Designing a nanobody against an HPr protein

The target is an HPr family phosphocarrier protein from Roseburia porci: MPTGIYLIRSEKRKVRWVSMYIRLDSVEKVKEFVNNIQSCEGEIDLISGRYEVDGKSLLGVFSLDLTKPIEVRVQKDDMTGQLEQMLCRYST

The starting nanobody is: QVQLQESGGGLVQAGGSLRLSCAASGNSDVLRSAGWYRQAPGKEREFVAAISGNGLTMYADSVKGRFTISRDNAKNTVYLQMNSLKPEDTAVYYCASAAHRYWGQGTQVTVSS

Predicted starting complex, target first:
């Protein structure tokens, strides 16, 4: 199931990134999310305010403000249907 | 240069308790979001516990209910209270900062049966 949210960063169009927003509002969701993306290829970045962390780093993700939506940034070629479907489970 | 210093390790019998401490030098903000990892001989370093800037805590399943992470902002120190220790908890325990790739030198915890 594709998400309804695909954002291409205007300042980096030639890099062709896409973004979507998720909410990880429990410790269990943080652990599940990080575990689920370990096998994904490519970089998966999470952004909250001015902080940017490696989405595959449990301590990194946990350090973000979990009361706010988190932007997931992935290169367009790495945004597979399976990854998009998985991220949809956490979408805001 | 920021350094993390772990202390409080030692030899303890199974069922016993220890409290580990982690203090940061040179930058008090580094422990705002911090965690503990451990590494047993011949194994990869594994996550144990973390505390966020808001005081939210997270634990590995293997230690949940037995270990408690806490922070004393006045002392710029993060603690790991380890209760009901098992031989499987034997490892070098490392303090880590969420915002940086800083590791302490580690403190040895040995749990004998």
């Amino acid at each position: 199931m594709p998400t309804g949210i695909y954002l291409i960063r205007s300042e980096k169009r030639k890099v062709r990134w896409v973004s979507m927003y998720i909410r990880l509002d429990s410790v269990e969701k943080v652990k599940e999310f990080v575990n689920n993306i370990q096998s994904c290829e490519g970089e998966i970045d999470l952004i909250s305010g001015r902080y940017e962390v490696d989405g595959k780093s449990l301590l990194g993700v946990f350090s973000l403000d979990l009361t706010k939506p988190i932007e997931v940034r992935v290169q367009k070629d790495d945004m597979t249907g399976q990854l998009e479907q998985m991220l949809c489970r956490y979408s805001t | 240069q920021v350094q993390l210093q772990e202390s409080g390790g030692g030899l303890v019998q199974a069922g016993g308790s220890l409290r580990l401490s982690c203090a940061a030098s040179g930058n008090s903000d580094v422990l705002r979001s911090a965690g503990w990892y451990r590494q047993a001989p011949g194994k990869e370093r594994e996550f144990v516990a973390a505390i966020s800037g808001n005081g939210l805590t997270m634990y590995a399943d293997s230690v949940k209910g037995r270990f408690t992470i806490s922070r004393d902002n006045a002392k710029n120190t993060v603690y790991l209270q380890m209760n009901s220790l098992k031989p499987e908890d034997t490892a070098v325990y490392y303090c880590a900062s969420a915002a940086h790739r800083y590791w302490g030198q580690g403190t040895q915890v040995t749990v004998s049966s």

The site spans target helix residues V27, E28, V30, K31, L58, L59, G60, F62 and S63, with adjoining strands and loops. The binder initially meets it mainly through CDR2, helped by CDR1, CDR3 and the framework. All structures and binding effects here are computed, not measured. Numbering is sequential along each chain, not an antibody scheme. Each step edits the binder, starting from the best design so far, called the parent.

What does M58Y do, replacing a CDR2 methionine that lies against target V27, K31, L58 and F62? It is predicted to impair binding. No reliable pose emerges, perhaps because a rigid ring cannot follow this surface as flexible methionine does.

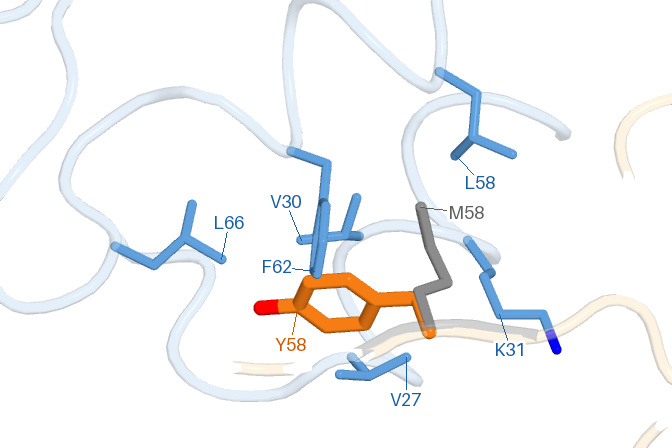
M58Y is overlaid near target V27, K31, L58 and F62, with the old side chain gray, the new one orange and target residues blue. Only one of the repeated predictions is pictured each time, with dashes for its possible hydrogen bonds; the text goes by what most predictions agree on, which may be fewer bonds.

How do G35I, L56V and A98G fare? Binder G35 grazes target L59, L56 rests on target V27 and F62, and A98 on target L59. Predicted affinity decreases. The placement is uncertain, so contacts cannot single out a cause.

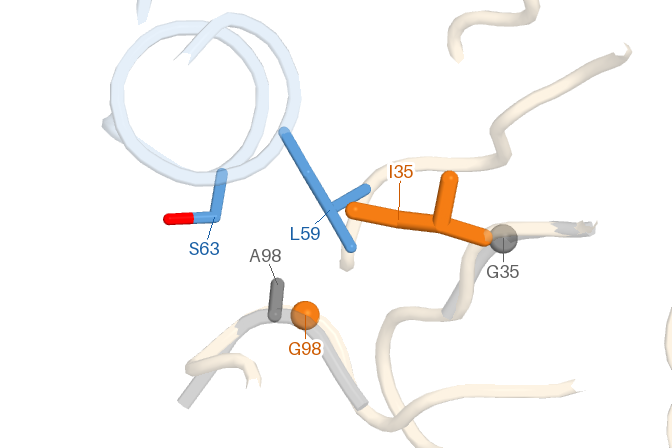
A98G and G35I are overlaid near target L59 and S63.

What about S33N, A50W, N54S and T57L? Binder S33 meets target S63, A50 meets target F62, N54 has no steady partner, and T57 skims target V27 and F62. The set is predicted to be harmful and yields no dependable pose. Tryptophan might crowd the target's F62, though that edit is not isolated.

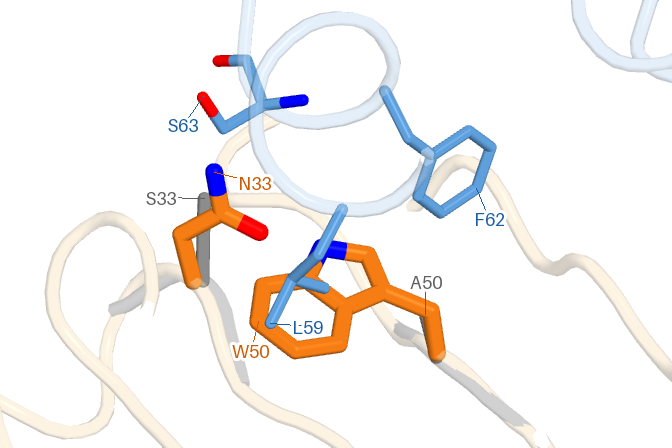
S33N and A50W are overlaid near target L59, F62 and S63.

Now suppose we make A50F, I51M, M58D and A98T? Binder A50 and, faintly, I51 touch target F62, M58 covers the patch beside it, and A98 touches target L59. Predicted affinity is lower, with the pose again unresolved. Burying aspartate in a mostly nonpolar patch is one plausible cost.

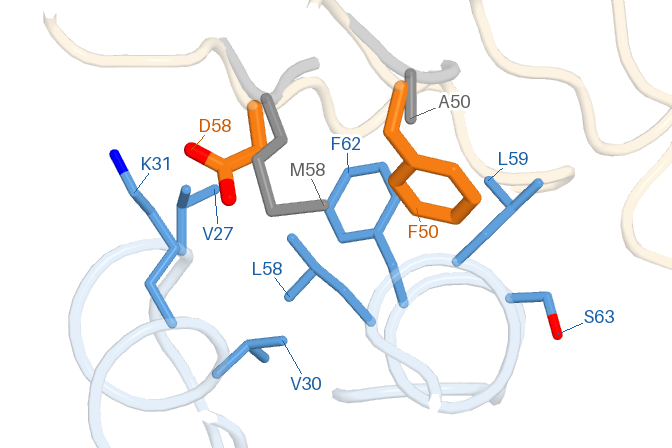
M58D and A50F are overlaid near target V27, K31, L58, L59 and F62.

What follows from D29E, S52N and G53Y? Of these binder residues, only S52 has a steady contact, with target F62. Predicted affinity increases greatly, and this becomes the parent. In a shifted pose, binder Y53 packs against and hydrogen-bonds to target D65, N52 stays on target F62, and E29 remains unengaged. The added contact may help, but the three edits share the credit.

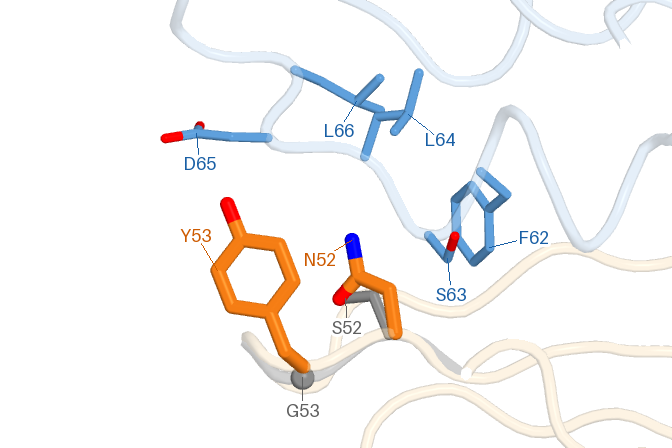
G53Y and S52N are shown near target F62, S63 and D65.

Where do I51V, N52L, T57N and Y59L lead? Binder N52 sits on target F62, which I51 and T57 brush, while Y59 makes a backbone hydrogen bond with target K31. They are predicted to be very damaging. The pose moves and binder E29 gains a salt bridge to target R50, but the K31 bond, the D65 contacts and binder A50's packing on F62 vanish, probably outweighing it.

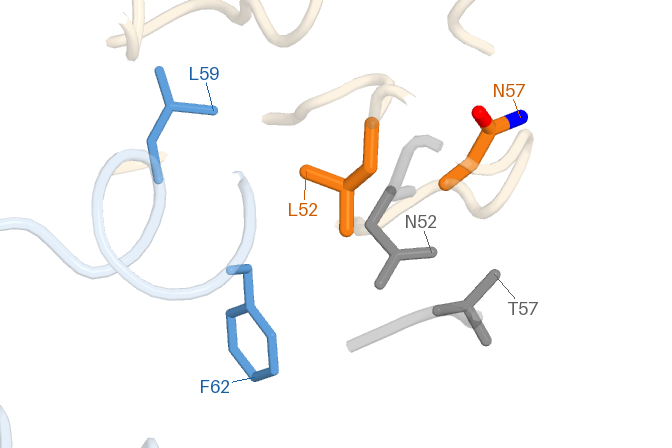
N52L and T57N are shown near target L59 and F62.

How does the interface respond to N52E, L56F and M58W, whose original residues all touch target F62? Predicted affinity falls sharply. No trustworthy pose remains; a charge and two larger rings may be too much around one phenylalanine.

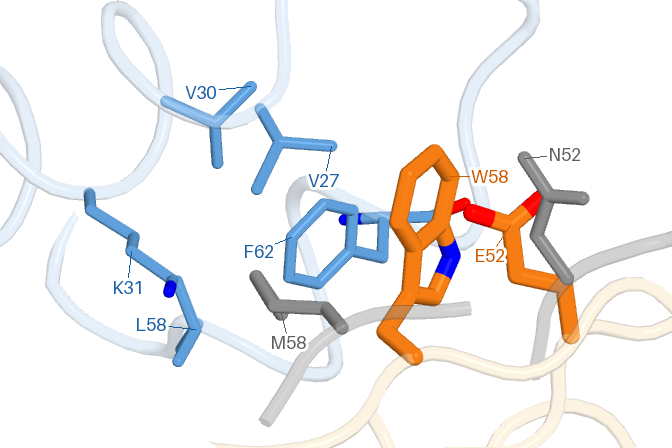
M58W and N52E are shown near target V27, K31, L58 and F62.

What happens with S33A, removing a hydroxyl from a CDR1 residue touching target S63? It is predicted to improve binding, and we carry it forward. Alanine nestles against target L59, F62 and S63, and a small nonpolar group plausibly suits that spot. As the pose shifts, binder E29 reaches target R50 and Y51, while binder Y53 gives up its firm hold on target D65 and binder D61 its salt bridge to target K31.

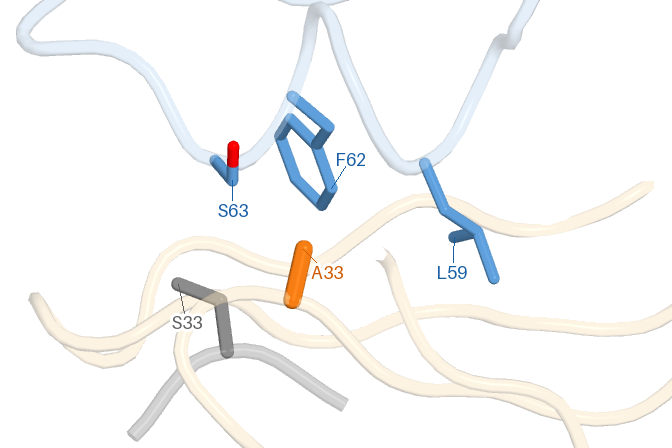
S33A is shown near target L59, F62 and S63.

What should we expect from R32Q, I51F and A98E? Binder R32 hydrogen-bonds to target Y51 and the S63 backbone, I51 grazes target F62, and A98 touches target L59. Predicted affinity is much lower. Binder E98 bonds to target S57, but in the altered pose both Q32 and E29 are off target Y51. Losing that edge of the site likely matters more.

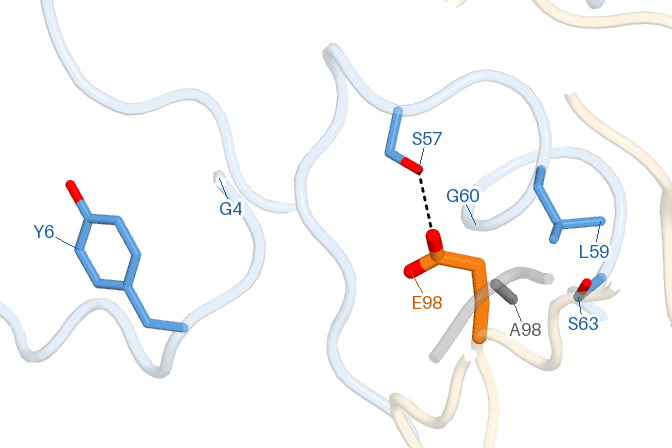
A98E is shown near target S57, L59 and G60.

And A34V, A98G, A99E and H100E? Binder A98 rests on target L59, A34 skims it, A99 skims target G4, and H100 has no steady partner. The combination is predicted to be advantageous and becomes the parent. Binder G98 loses contact, but E99 packs on target V53 and S57 and bonds to the D54 backbone. Binder E100 bonds to target S57 and the backbone of L58 and L59, and D61 regains target K31. Carboxylates suit the exposed amides at a helix's start, a likely explanation, although no edit is isolated.

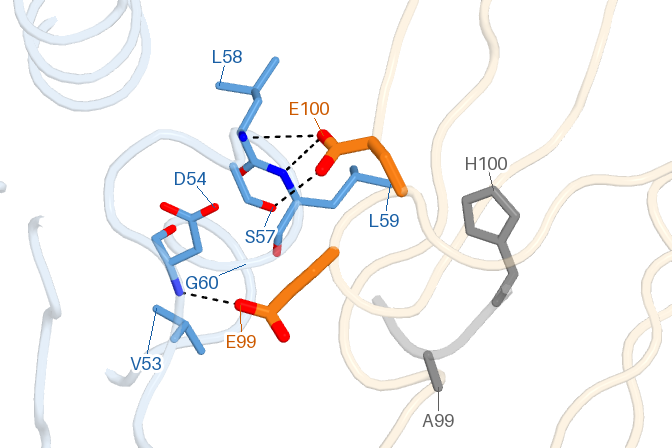
H100E and A99E are shown near target V53, D54, S57, L58 and L59.

What does Y59E do where the binder makes a backbone hydrogen bond with target K31? It is predicted to be harmless, with no clear gain, so the parent stays. The bond persists, presumably because it does not need the ring.

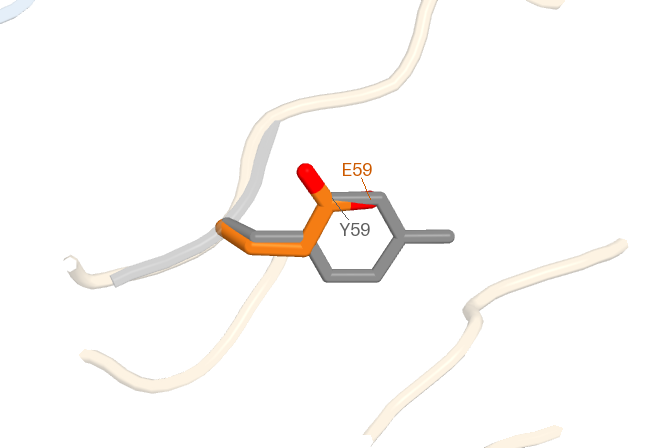
Y59E is shown with no target residue close enough to draw.

What about N52F, where the asparagine now both touches target F62 and bonds to its backbone? This is predicted to impair binding severely. The ring packs on target L59 and F62, but the hydrogen bond goes, and binder A33 and A50 lose F62. Its bulk seems to displace its neighbours.

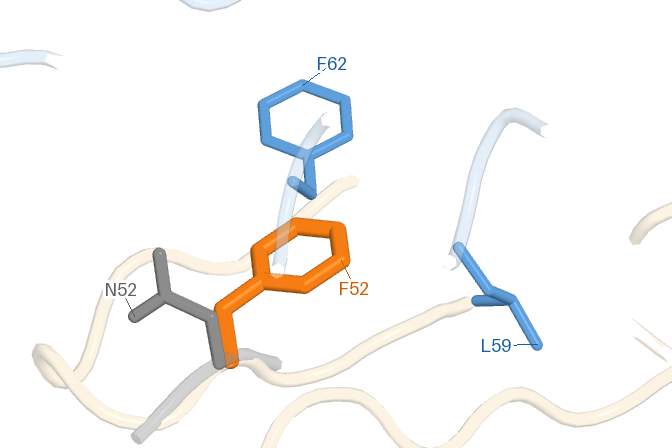
N52F is shown near target L59 and F62.

How do R32Y, G35V, Y59D and E99K play out? Binder R32 holds target Y51 and S63, G35 grazes target L59, Y59 bonds to target K31, and E99 engages target V53, D54 and S57. Predicted affinity decreases steeply. Binder Y32 and V35 pack on target Y51 and L59 respectively, but the pose shifts, K99 disengages, and the hydrogen bonds of binder positions 29, 32 and 59 disappear. Packing apparently cannot replace those polar links.

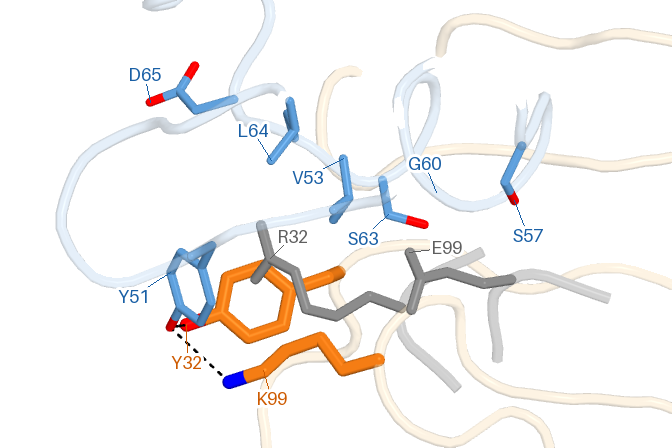
R32Y and E99K are shown near target Y51, V53, S57 and S63.

What comes of A50V, L56Y, Y59W and E100Y? Binder A50 and L56 flank target F62, Y59 bonds to target K31, and E100 to target S57, L58 and L59. They are predicted to be highly harmful. Binder V50 adds target L59 and Y56 reaches target L66, but W59 and Y100 lose contact as the pose moves, probably the greater effect.

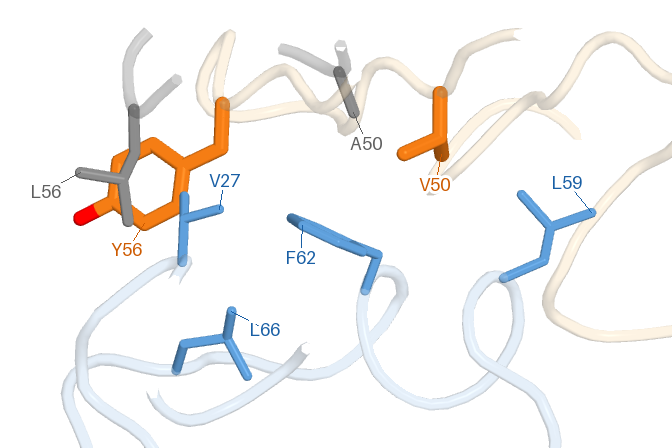
L56Y and A50V are shown near target V27, L59, F62 and L66.

Suppose we try A33Y, G35D, A50P and L56M, at binder positions that all touch or graze target L59 or F62? Predicted affinity is far lower, and no credible pose is found. Bulk, buried charge or proline in a strand could each be responsible.

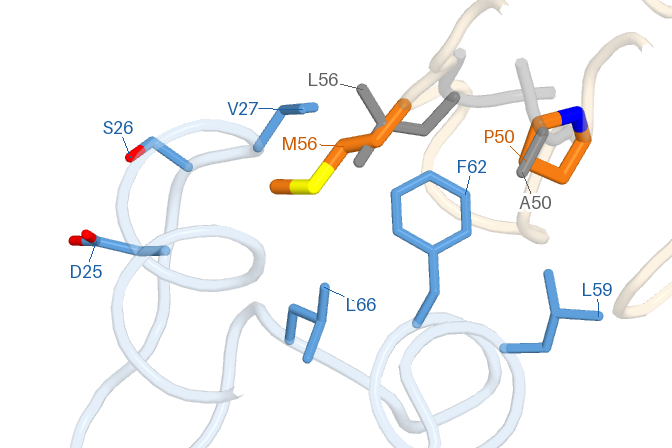
L56M and A50P are shown near target V27, L59 and F62.

What about R32S, Y53L, E99L and E100L? Binder R32 bonds to target Y51 and S63, Y53 now only brushes target S63 to D65, and the glutamates engage the stretch from target V53 to L59. The set is predicted to be strongly damaging. Binder L99 finds target Y51 and S63, but S32 scarcely reaches the target and L53 and L100 are unengaged. The many lost hydrogen bonds are the likely reason.

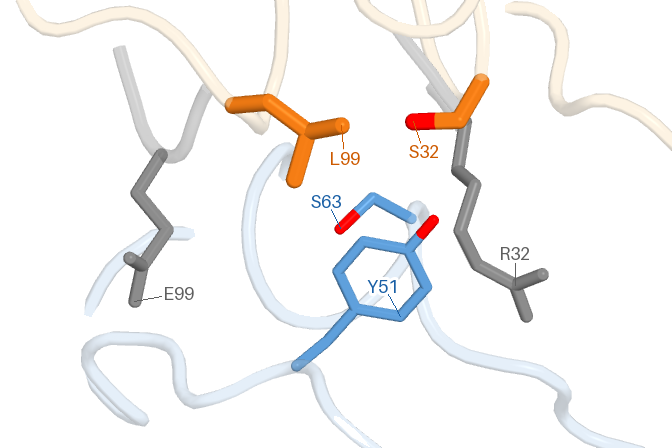
E99L and R32S are shown near target Y51 and S63.

How do I51F, L56Y and E100M compare? Binder I51 skims target F62, L56 lies on target V27 and F62, and E100 bonds around target S57. Predicted affinity drops a long way. Binder Y56 adds target L66, but M100 disengages and E29 leaves target R50 and Y51. Methionine cannot reproduce a carboxylate's bonds, which may explain part of the loss.

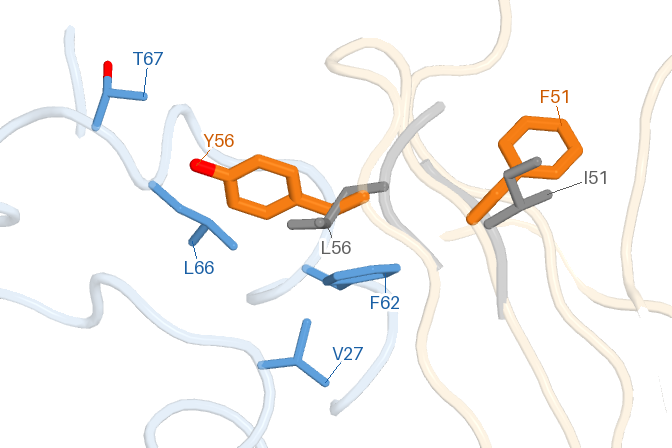
L56Y and I51F are shown near target V27, F62 and L66.

What does L56T alone do to that contact with target V27 and F62? It is predicted to be tolerated, leaving the parent in place. Threonine keeps F62 and lets go of V27, suggesting that this particular V27 contact contributes little.

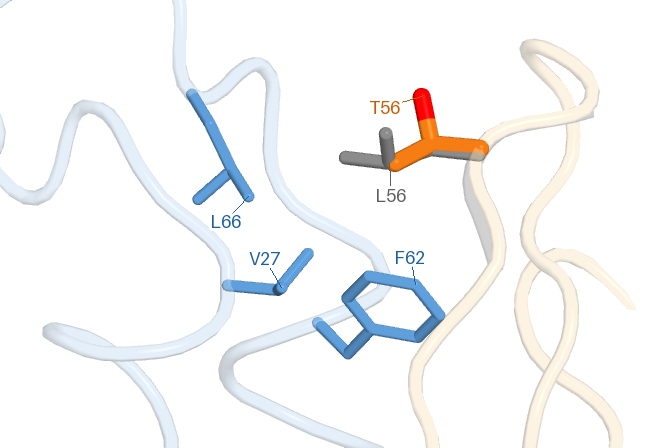
L56T is shown near target V27, F62 and L66.

And A33S, G35A, L56F and T57P? Binder A33 sits against target L59, F62 and S63, G35 grazes target L59, and L56 and, lightly, T57 meet target V27 and F62. Predicted affinity decreases. Binder S33 gains bonds to the target's F62 and S63 backbone, and A35 packs on target L59, while binder N52 loses its bond to F62. The contacts do not clearly explain this, though the direction agrees with S33A.

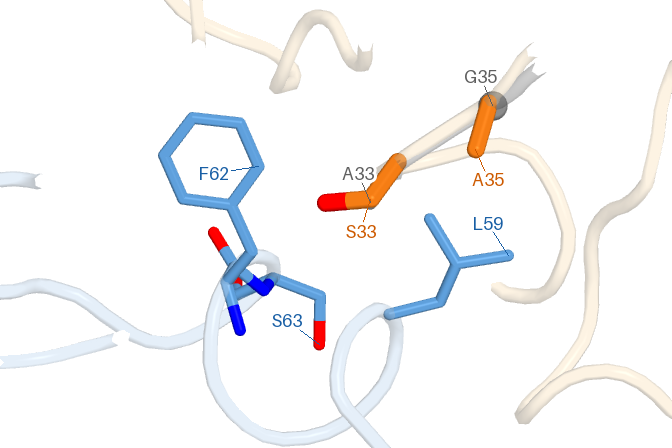
A33S and G35A are shown near target L59, F62 and S63.

The best design carries D29E, S33A, A34V, S52N, G53Y, A98G, A99E and H100E, with a confidently modelled interface and predicted affinity far above the start: QVQLQESGGGLVQAGGSLRLSCAASGNSEVLRAVGWYRQAPGKEREFVAAINYNGLTMYADSVKGRFTISRDNAKNTVYLQMNSLKPEDTAVYYCASGEERYWGQGTQVTVSS

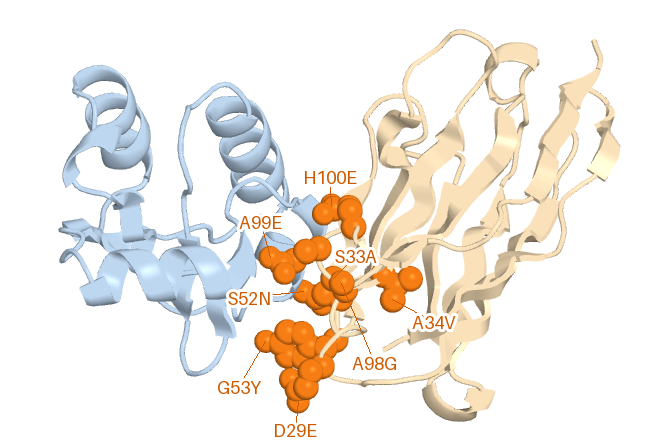
The final complex shows the target in pale blue, the binder in pale orange and side chains that differ from the start as orange spheres.

What, then, does this target want? The predictions favor a close, mostly nonpolar fit around its L58, L59 and F62: small residues at binder 33 and 50, flexible M58, and framework Y37 and F47. They favor asparagine at binder 52, bonding to the target's F62 backbone. Around this core they favor polar partners: binder E29 and R32 toward target R50, Y51 and S63, and binder E99 and E100 toward target V53 to L59, although the evidence for these comes from combined edits. Binder 56 accepts threonine and 59 accepts glutamate. The predictions argue against aromatic rings at binder 52 or 58, and against trading the surrounding hydrogen bonds for extra hydrophobic bulk.